Biochemist: Which surface does this binder cover? The target is a HIT domain-containing protein from Burkholderiales, and the design is a 65-residue minibinder.

Target: MADMACPLCAEDGGALIWRGERLRVIRAQEAGFPALYRVVWNAHVAEFSDLSAAERAHCMESVTVVEQVLREHLAPTKVNIAALGNMVPHLHWHVIARFGWDSHFPSPVWAPAQRPSPAAQEDAVRALLPGLEAALRLRLAELPLP

Starting binder: GLSAREMEDIIYKQFKDAGFDSLAEGLKDFFREKYEDLEKILSEERTKEVLEAFREILLRLLAQQ

This is the structural model for those sequences.
């Protein structure tokens, strides 16, 4: 059952990139991180082991596609993949293109910034997002359903 | 000596020749927006900084192949 007090039940959670039957992919609006995506399970499920094995596989294949498309389009220094949920206990995975120049590298995006955000590099990444996201929609639509 | 316009054309072609068509169009669309919106016009120096950032992404993509 949806929990309308939960922001991921009440709203998409960001710019909606793609919505499938069981999960969706959004882009977060985070200053300093133009290519920060989240794979969000549609139903209000708090823990990963509450999903069936087929649902868990579908979730991880979707996360994998996001990582692959980020690598193929942006060549980031690293992709970070994380599921926390302390603030919002509704299954979601962060999939984040990280660059050696970003404001937090090598620290997690939740740590203090270590340098100013470089506008030119962020502009170039931002300009490449429409093509990246078109590819992402195609690849996600090709995944088998659980 | 290259002008920002000459750099843009060269880098766009490099993305296309390497098979990164959608990325080439992203670069082209970014600069078209900056040329068409007076509030978004970039200085020559800033334009070259953004072009160097695109070039660095291209170089990293090529290194992955």
């Amino acid at each position: 059952m949806a929990d309308m007090a939960c922001p991921l039940c009440a709203e998409d959670g960001g710019a909606l990139i793609w919505r499938g039957e069981r999960l969706r992919v959004i882009r977060a609006q985070e200053a300093g991180f133009p290519a920060l995506y989240r794979v969000v399970w549609n139903a209000h499920v708090a823990e990963f082991s509450d999903l069936s094995a087929a649902e868990r596989a579908h979730c991880m294949e979707s996360v994998t596609v996001v990582e692959q498309v980020l690598r193929e389009h942006l060549a980031p220094t690293k992709v970070n993949i994380a599921a926390l949920g302390n603030m919002v206990p509704h299954l979601h995975w962060h999939v984040i293109a990280r660059f050696g120049w970003d404001s937090h590298f090598p620290s997690p995006v939740w740590a203090p910034a270590q340098r100013p955000s470089p506008a030119a590099q962020e502009d170039a990444v931002r300009a490449l997002l429409p093509g990246l996201e078109a590819a992402l929609r195609l690849r996600l639509a090709e995944l088998p359903l659980p | 000596g290259l002008s920002a316009r000459e750099m843009e054309d060269i880098i766009y072609k490099q993305f296309k020749d390497a098979g990164f068509d959608s990325l080439a169009e992203g670069l082209k669309d970014f600069f078209r927006e900056k040329y068409e919106d007076l509030e978004k016009i970039l200085s020559e120096e800033r334009t070259k900084e953004v072009l160097e950032a695109f070039r660095e992404i291209l170089l990293r993509l090529l290194a992955q192949q």

Structural biologist: It covers two neighbouring stretches of the target: a helix end and loop from Arg71 to Pro76, and a helix displaying Ala120, Ala124, Ala127 and Leu128. The binder faces them with its second and third helices. All structures and outcomes here are computed predictions, not measurements.

Biochemist: The starting design is the current lead. What does the first step, Phe30Val in the binder's second helix, do?

Structural biologist: It scores far below the lead. Phe30 rests against target Asp123 and Ala127, whereas valine reaches only Ala127, and binder Arg46 also loses target Ala119. Valine is probably too small to replace the ring.

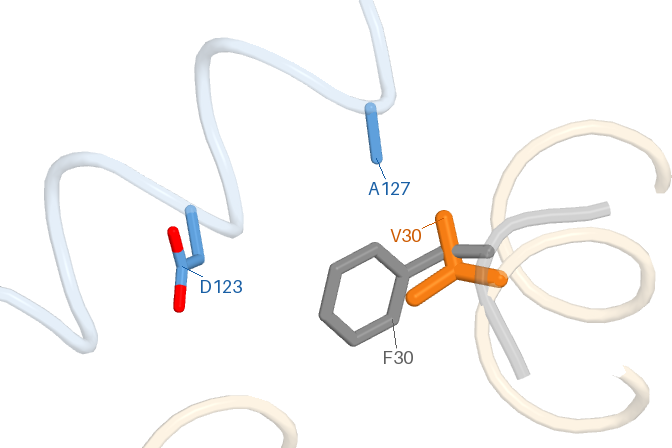
Phe30Val beside target Asp123 and Ala127, with the old side chain gray, the new one orange and target residues blue. Dashes in these pictures mark polar contacts in a single prediction; the text follows the consensus of the predictions, so the two can differ.

Biochemist: And Arg46Ile, in the third helix?

Structural biologist: That scores far below the lead too. Arginine lies against target Ala119 and Ala120 and forms a salt bridge with Asp123. Isoleucine, shorter and uncharged, keeps no lasting contact, which likely explains the drop.

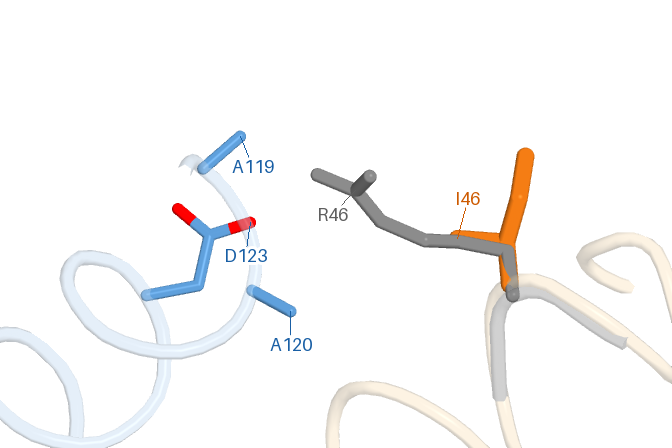
Arg46Ile with target Ala119, Ala120 and Asp123.

Biochemist: What about Ala53Leu, further along that helix?

Structural biologist: It scores far below the lead. Ala53 sits against target Gln121, and with leucine the binder cannot be placed reliably. There may be room for only a small side chain here.

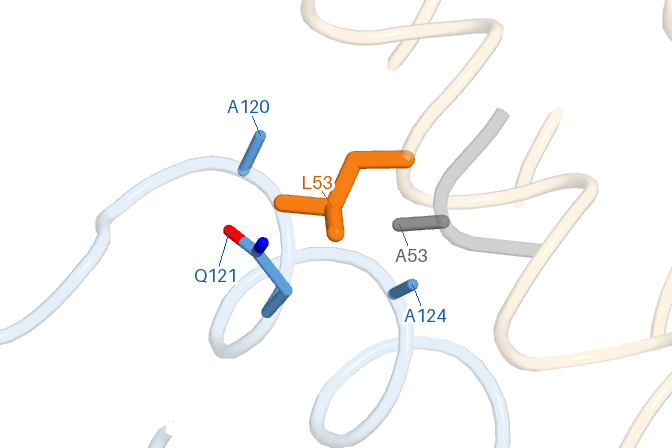
Ala53Leu overlaid on the earlier pose, near target Ala120, Gln121 and Ala124.

Biochemist: How does the combination Arg46Phe/Phe54Tyr/Ile57Leu fare?

Structural biologist: It scores far below the lead, and its position on the target is uncertain. In the lead, binder Phe54 covers target Ala124, Ala127 and Leu128, while Ile57 meets Leu74, Ala124 and Leu128. This step alters both nonpolar contacts and removes the charge behind the salt bridge, so no single mutation can be blamed.

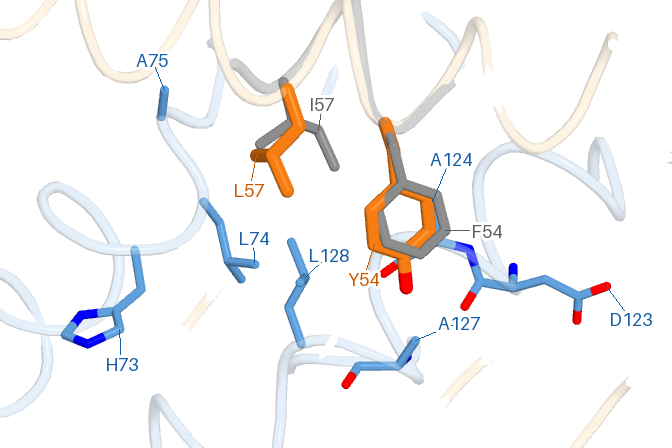
Phe54Tyr and Ile57Leu overlaid on the earlier pose, with target residues including Leu74, Ala124, Ala127 and Leu128.

Biochemist: What happens with Phe54Gln alone?

Structural biologist: The variant scores far below the lead. Glutamine keeps only target Ala124, and binder Phe30 loses Asp123. New contacts appear, from binder Phe15 to target Leu128, Leu27 to Ala127, and Ser22 to the Gly131 backbone, but they apparently cannot offset a polar amide on a hydrophobic patch.

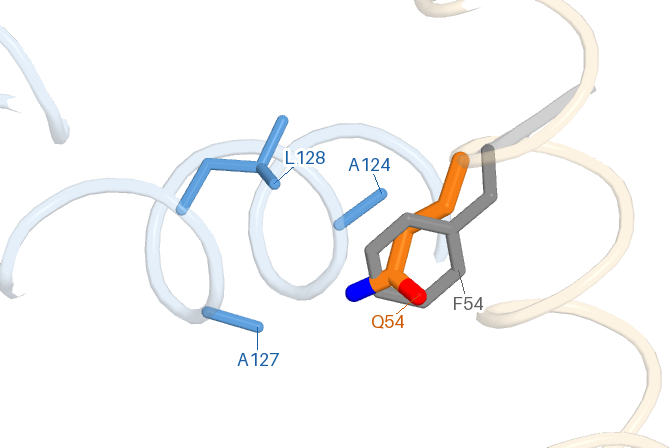
Phe54Gln with target Ala124, Ala127 and Leu128.

Biochemist: And Leu61Lys, toward the end of the third helix?

Structural biologist: It scores far below the lead. Leucine touches target His73 and Ala75; lysine keeps Ala75 but trades His73 for Glu72, hydrogen bonding to its backbone. Meanwhile binder Ile57 loses target Leu74, Arg60 stops resting against Ala75, and Gln64 loses its bond to Arg71. One new hydrogen bond seems a poor exchange for that disruption.

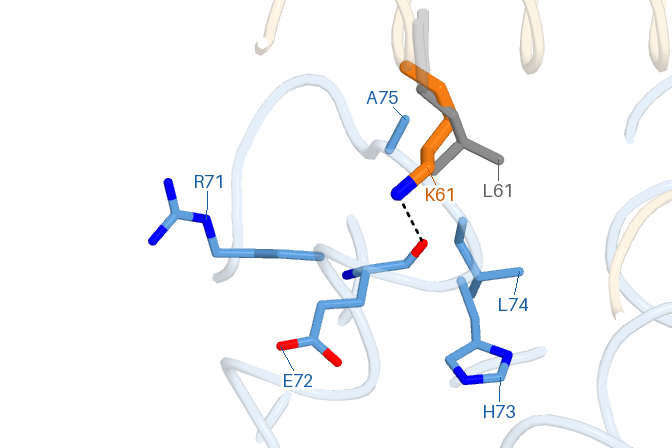
Leu61Lys beside target residues Arg71 through Ala75.

Biochemist: What does Gln64Glu do?

Structural biologist: It scores below the lead. Both side chains touch target Ala75, but only glutamine bonds to the Arg71 backbone. Glutamate has no amide hydrogen to donate, a plausible cause. Contacts also shift elsewhere: binder Phe15 and Leu27 join the interface, while Phe30 loses target Asp123 and Arg46 loses Ala119.

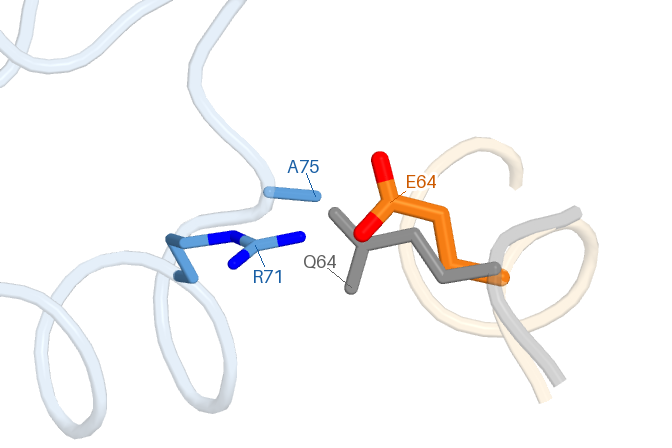
Gln64Glu with target Arg71 and Ala75.

Biochemist: Back at binder position 61, how about Leu61Tyr?

Structural biologist: That scores far below the lead, with no dependable placement of the binder. My inference is that the bulky ring fits poorly where leucine meets target His73 and Ala75.

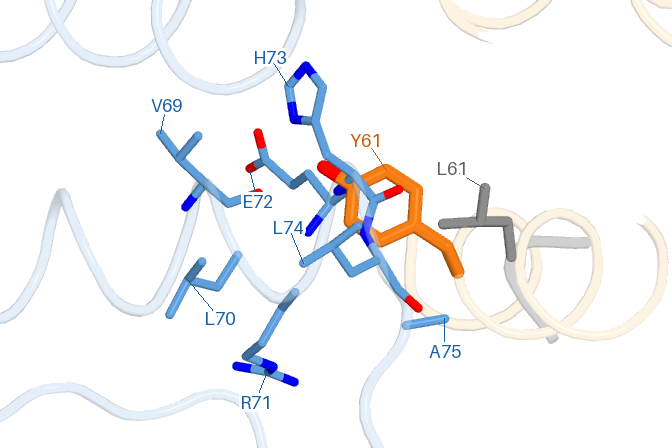
Leu61Tyr overlaid on the earlier pose, beside target residues Val69 through Ala75.

Biochemist: And Gln64Phe?

Structural biologist: It also scores far below the lead. The modelled arrangement is too uncertain to read contacts from, but phenylalanine, like glutamate, cannot supply the side-chain hydrogen bond to target Arg71.

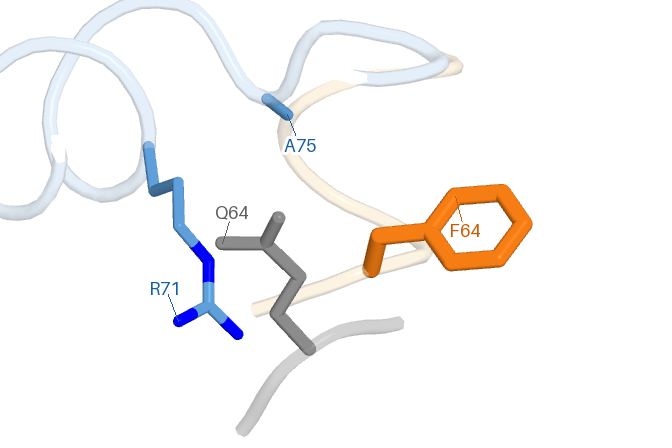
Gln64Phe overlaid on the earlier pose, with target Arg71 and Ala75.

Biochemist: What comes of Phe30Ile?

Structural biologist: Isoleucine scores far below the lead. Like valine, it keeps target Ala127 and loses Asp123. Being hydrophobic seems insufficient here; the reach or flat face of a ring may matter.

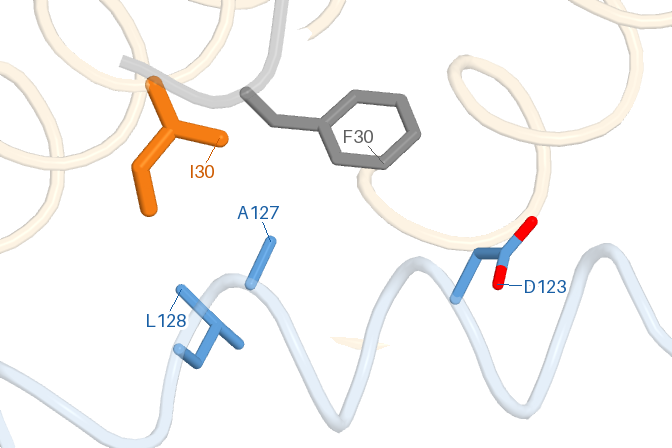
Phe30Ile with target Asp123, Ala127 and Leu128.

Biochemist: How about Leu59Glu, in the third helix?

Structural biologist: It scores above the starting design and becomes the current lead. Neither side chain has a persistent contact with the target. Elsewhere, binder Phe15 gains target Leu128, Leu27 gains Ala127, and Ser22 bonds to the Gly131 backbone, while Phe30 loses Asp123 and Arg46 loses Ala119. Glutamate may suit a position outside the interface, but the same gains accompany Phe54Gln, so they do not explain the result by themselves.

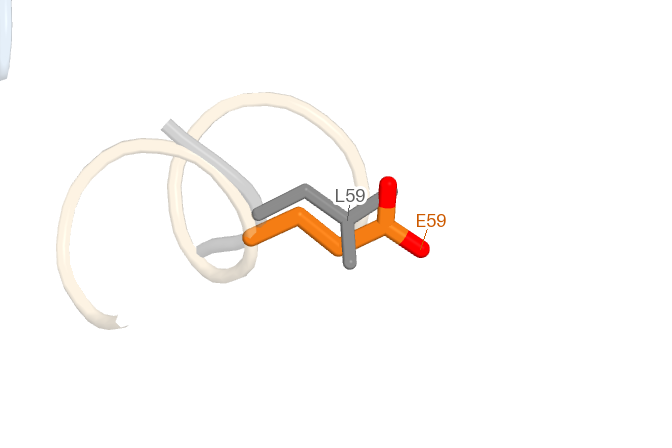
Leu59Glu, with no target residue close enough to be drawn.

Biochemist: With Glu59 carried forward, what does Leu23Gln/Phe30Tyr/Leu61Lys do?

Structural biologist: It scores below the current lead. Binder Gln23 keeps target His73 but gives up leucine's contact with Leu128. Tyr30 adds target Pro130 to Arg126 and Ala127, which Phe30 touches in this lead. Lys61 again swaps target His73 for the Glu72 backbone. The Ser22 hydrogen bond and the contact between Ile57 and target Leu74 disappear too. Losing two leucines may be the cost, though this step cannot separate the mutations.

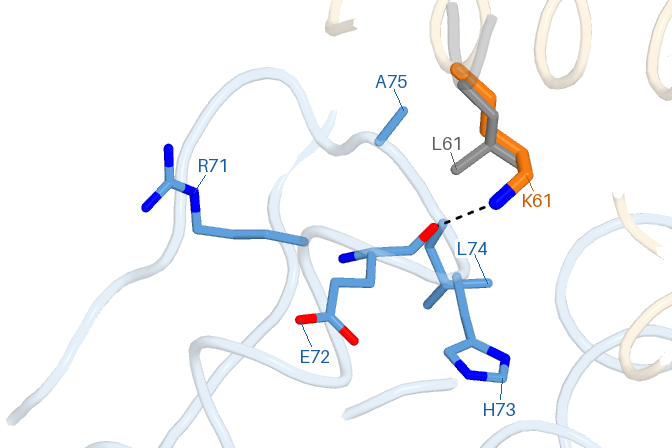
Leu61Lys with target residues Arg71 through Ala75.

Biochemist: And Phe54Gln on this background?

Structural biologist: Again it scores far below the lead, this time without a trustworthy binding orientation. Both results suggest that target Ala124, Ala127 and Leu128 prefer a large nonpolar cover.

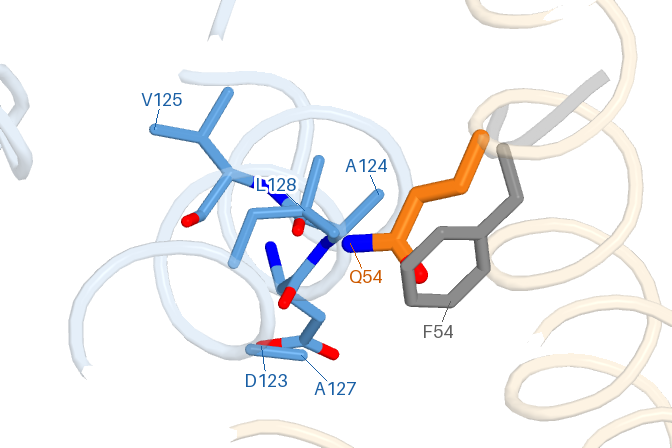
Phe54Gln overlaid on the earlier pose, with target residues including Ala124, Ala127 and Leu128.

Biochemist: What about Arg60Ile?

Structural biologist: That mutation scores below the lead. Arginine hydrogen bonds to the backbone of target Ala75 and Pro76. Isoleucine still touches Ala75 but makes neither bond, and binder Gln64 loses both Arg71 and Ala75. Those bonds probably help hold this end of the helix against the loop.

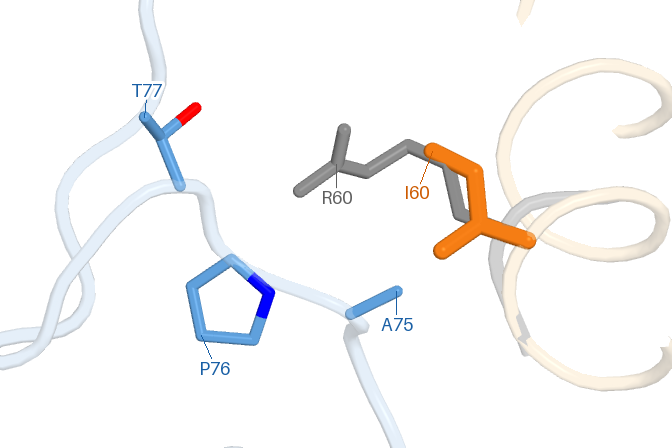
Arg60Ile with target Ala75, Pro76 and Thr77.

Biochemist: How does Phe30Tyr/Arg32Lys/Tyr35Arg fare?

Structural biologist: It scores above the current lead, and all three mutations carry forward. Tyr30 retains target Arg126 and Ala127 and adds Pro130. Binder positions 32, in the second helix, and 35, in the following loop, have no stable target contact before or after. The broader aromatic contact is a plausible contributor, but it is not tested alone.

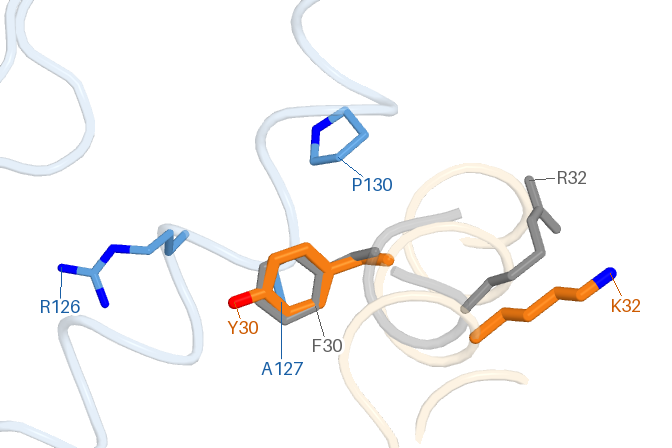
Phe30Tyr and Arg32Lys with target Arg126, Ala127 and Pro130.

Biochemist: And Leu38Lys, in the binder's loop?

Structural biologist: It scores above the lead and replaces it. Neither residue engages the target consistently. Binder Glu49 and Ala53 gain contact with target Ala120, while Phe54 loses Leu128. The binder may settle a little differently, but the contacts offer no direct explanation.

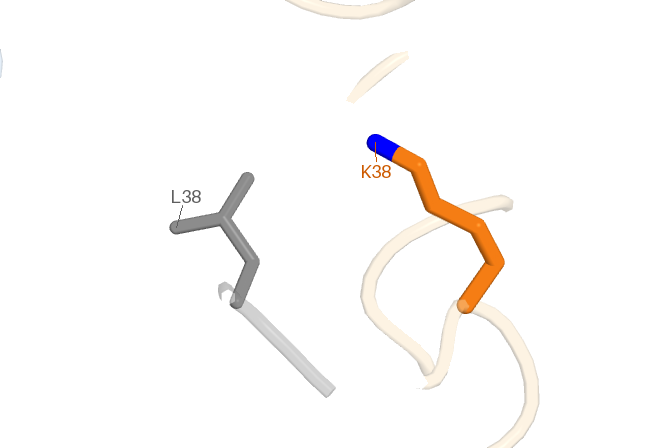
Leu38Lys with the old binder overlaid on the new pose and no target residue close enough to be drawn.

Biochemist: Which design is best overall?

Structural biologist: The one carrying Phe30Tyr/Arg32Lys/Tyr35Arg/Leu38Lys/Leu59Glu. It scores far above the start, and its interface is predicted with confidence.

Final binder: GLSAREMEDIIYKQFKDAGFDSLAEGLKDYFKEKREDKEKILSEERTKEVLEAFREILERLLAQQ

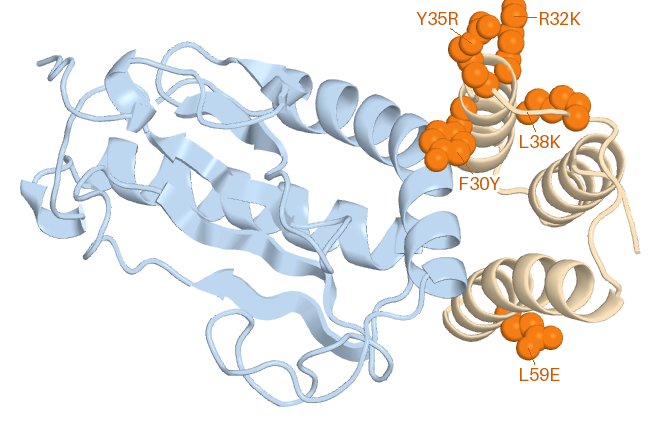
The final complex, with the target pale blue, the binder pale orange and side chains that differ from the start as orange spheres.

Biochemist: So what does this target want from a binder?

Structural biologist: The predictions favor a nonpolar centre. Binder Phe54 covers target Ala124 and Ala127, Ile57 spans Leu74, Ala124, Val125 and Leu128, and Leu61 lies along His73 to Ala75. Binder Phe15, Leu23 and Leu27 gather around target Leu128. They also favor an aromatic ring at binder position 30 and a small residue at 53.

At the edges, they favor hydrogen bonds to the target's backbone: Arg60 to Ala75 and Pro76, Gln64 to Arg71, and Ser22 to Gly131. Away from the interface, charged residues score above leucine at binder positions 38 and 59.

They argue against glutamine at 54, lysine or tyrosine at 61, valine or isoleucine at 30, leucine at 53, and removing the donors at 60 and 64. Keeping Arg46 also looks prudent, since replacing it is costly in the starting design, although it is not among the final design's predicted contacts.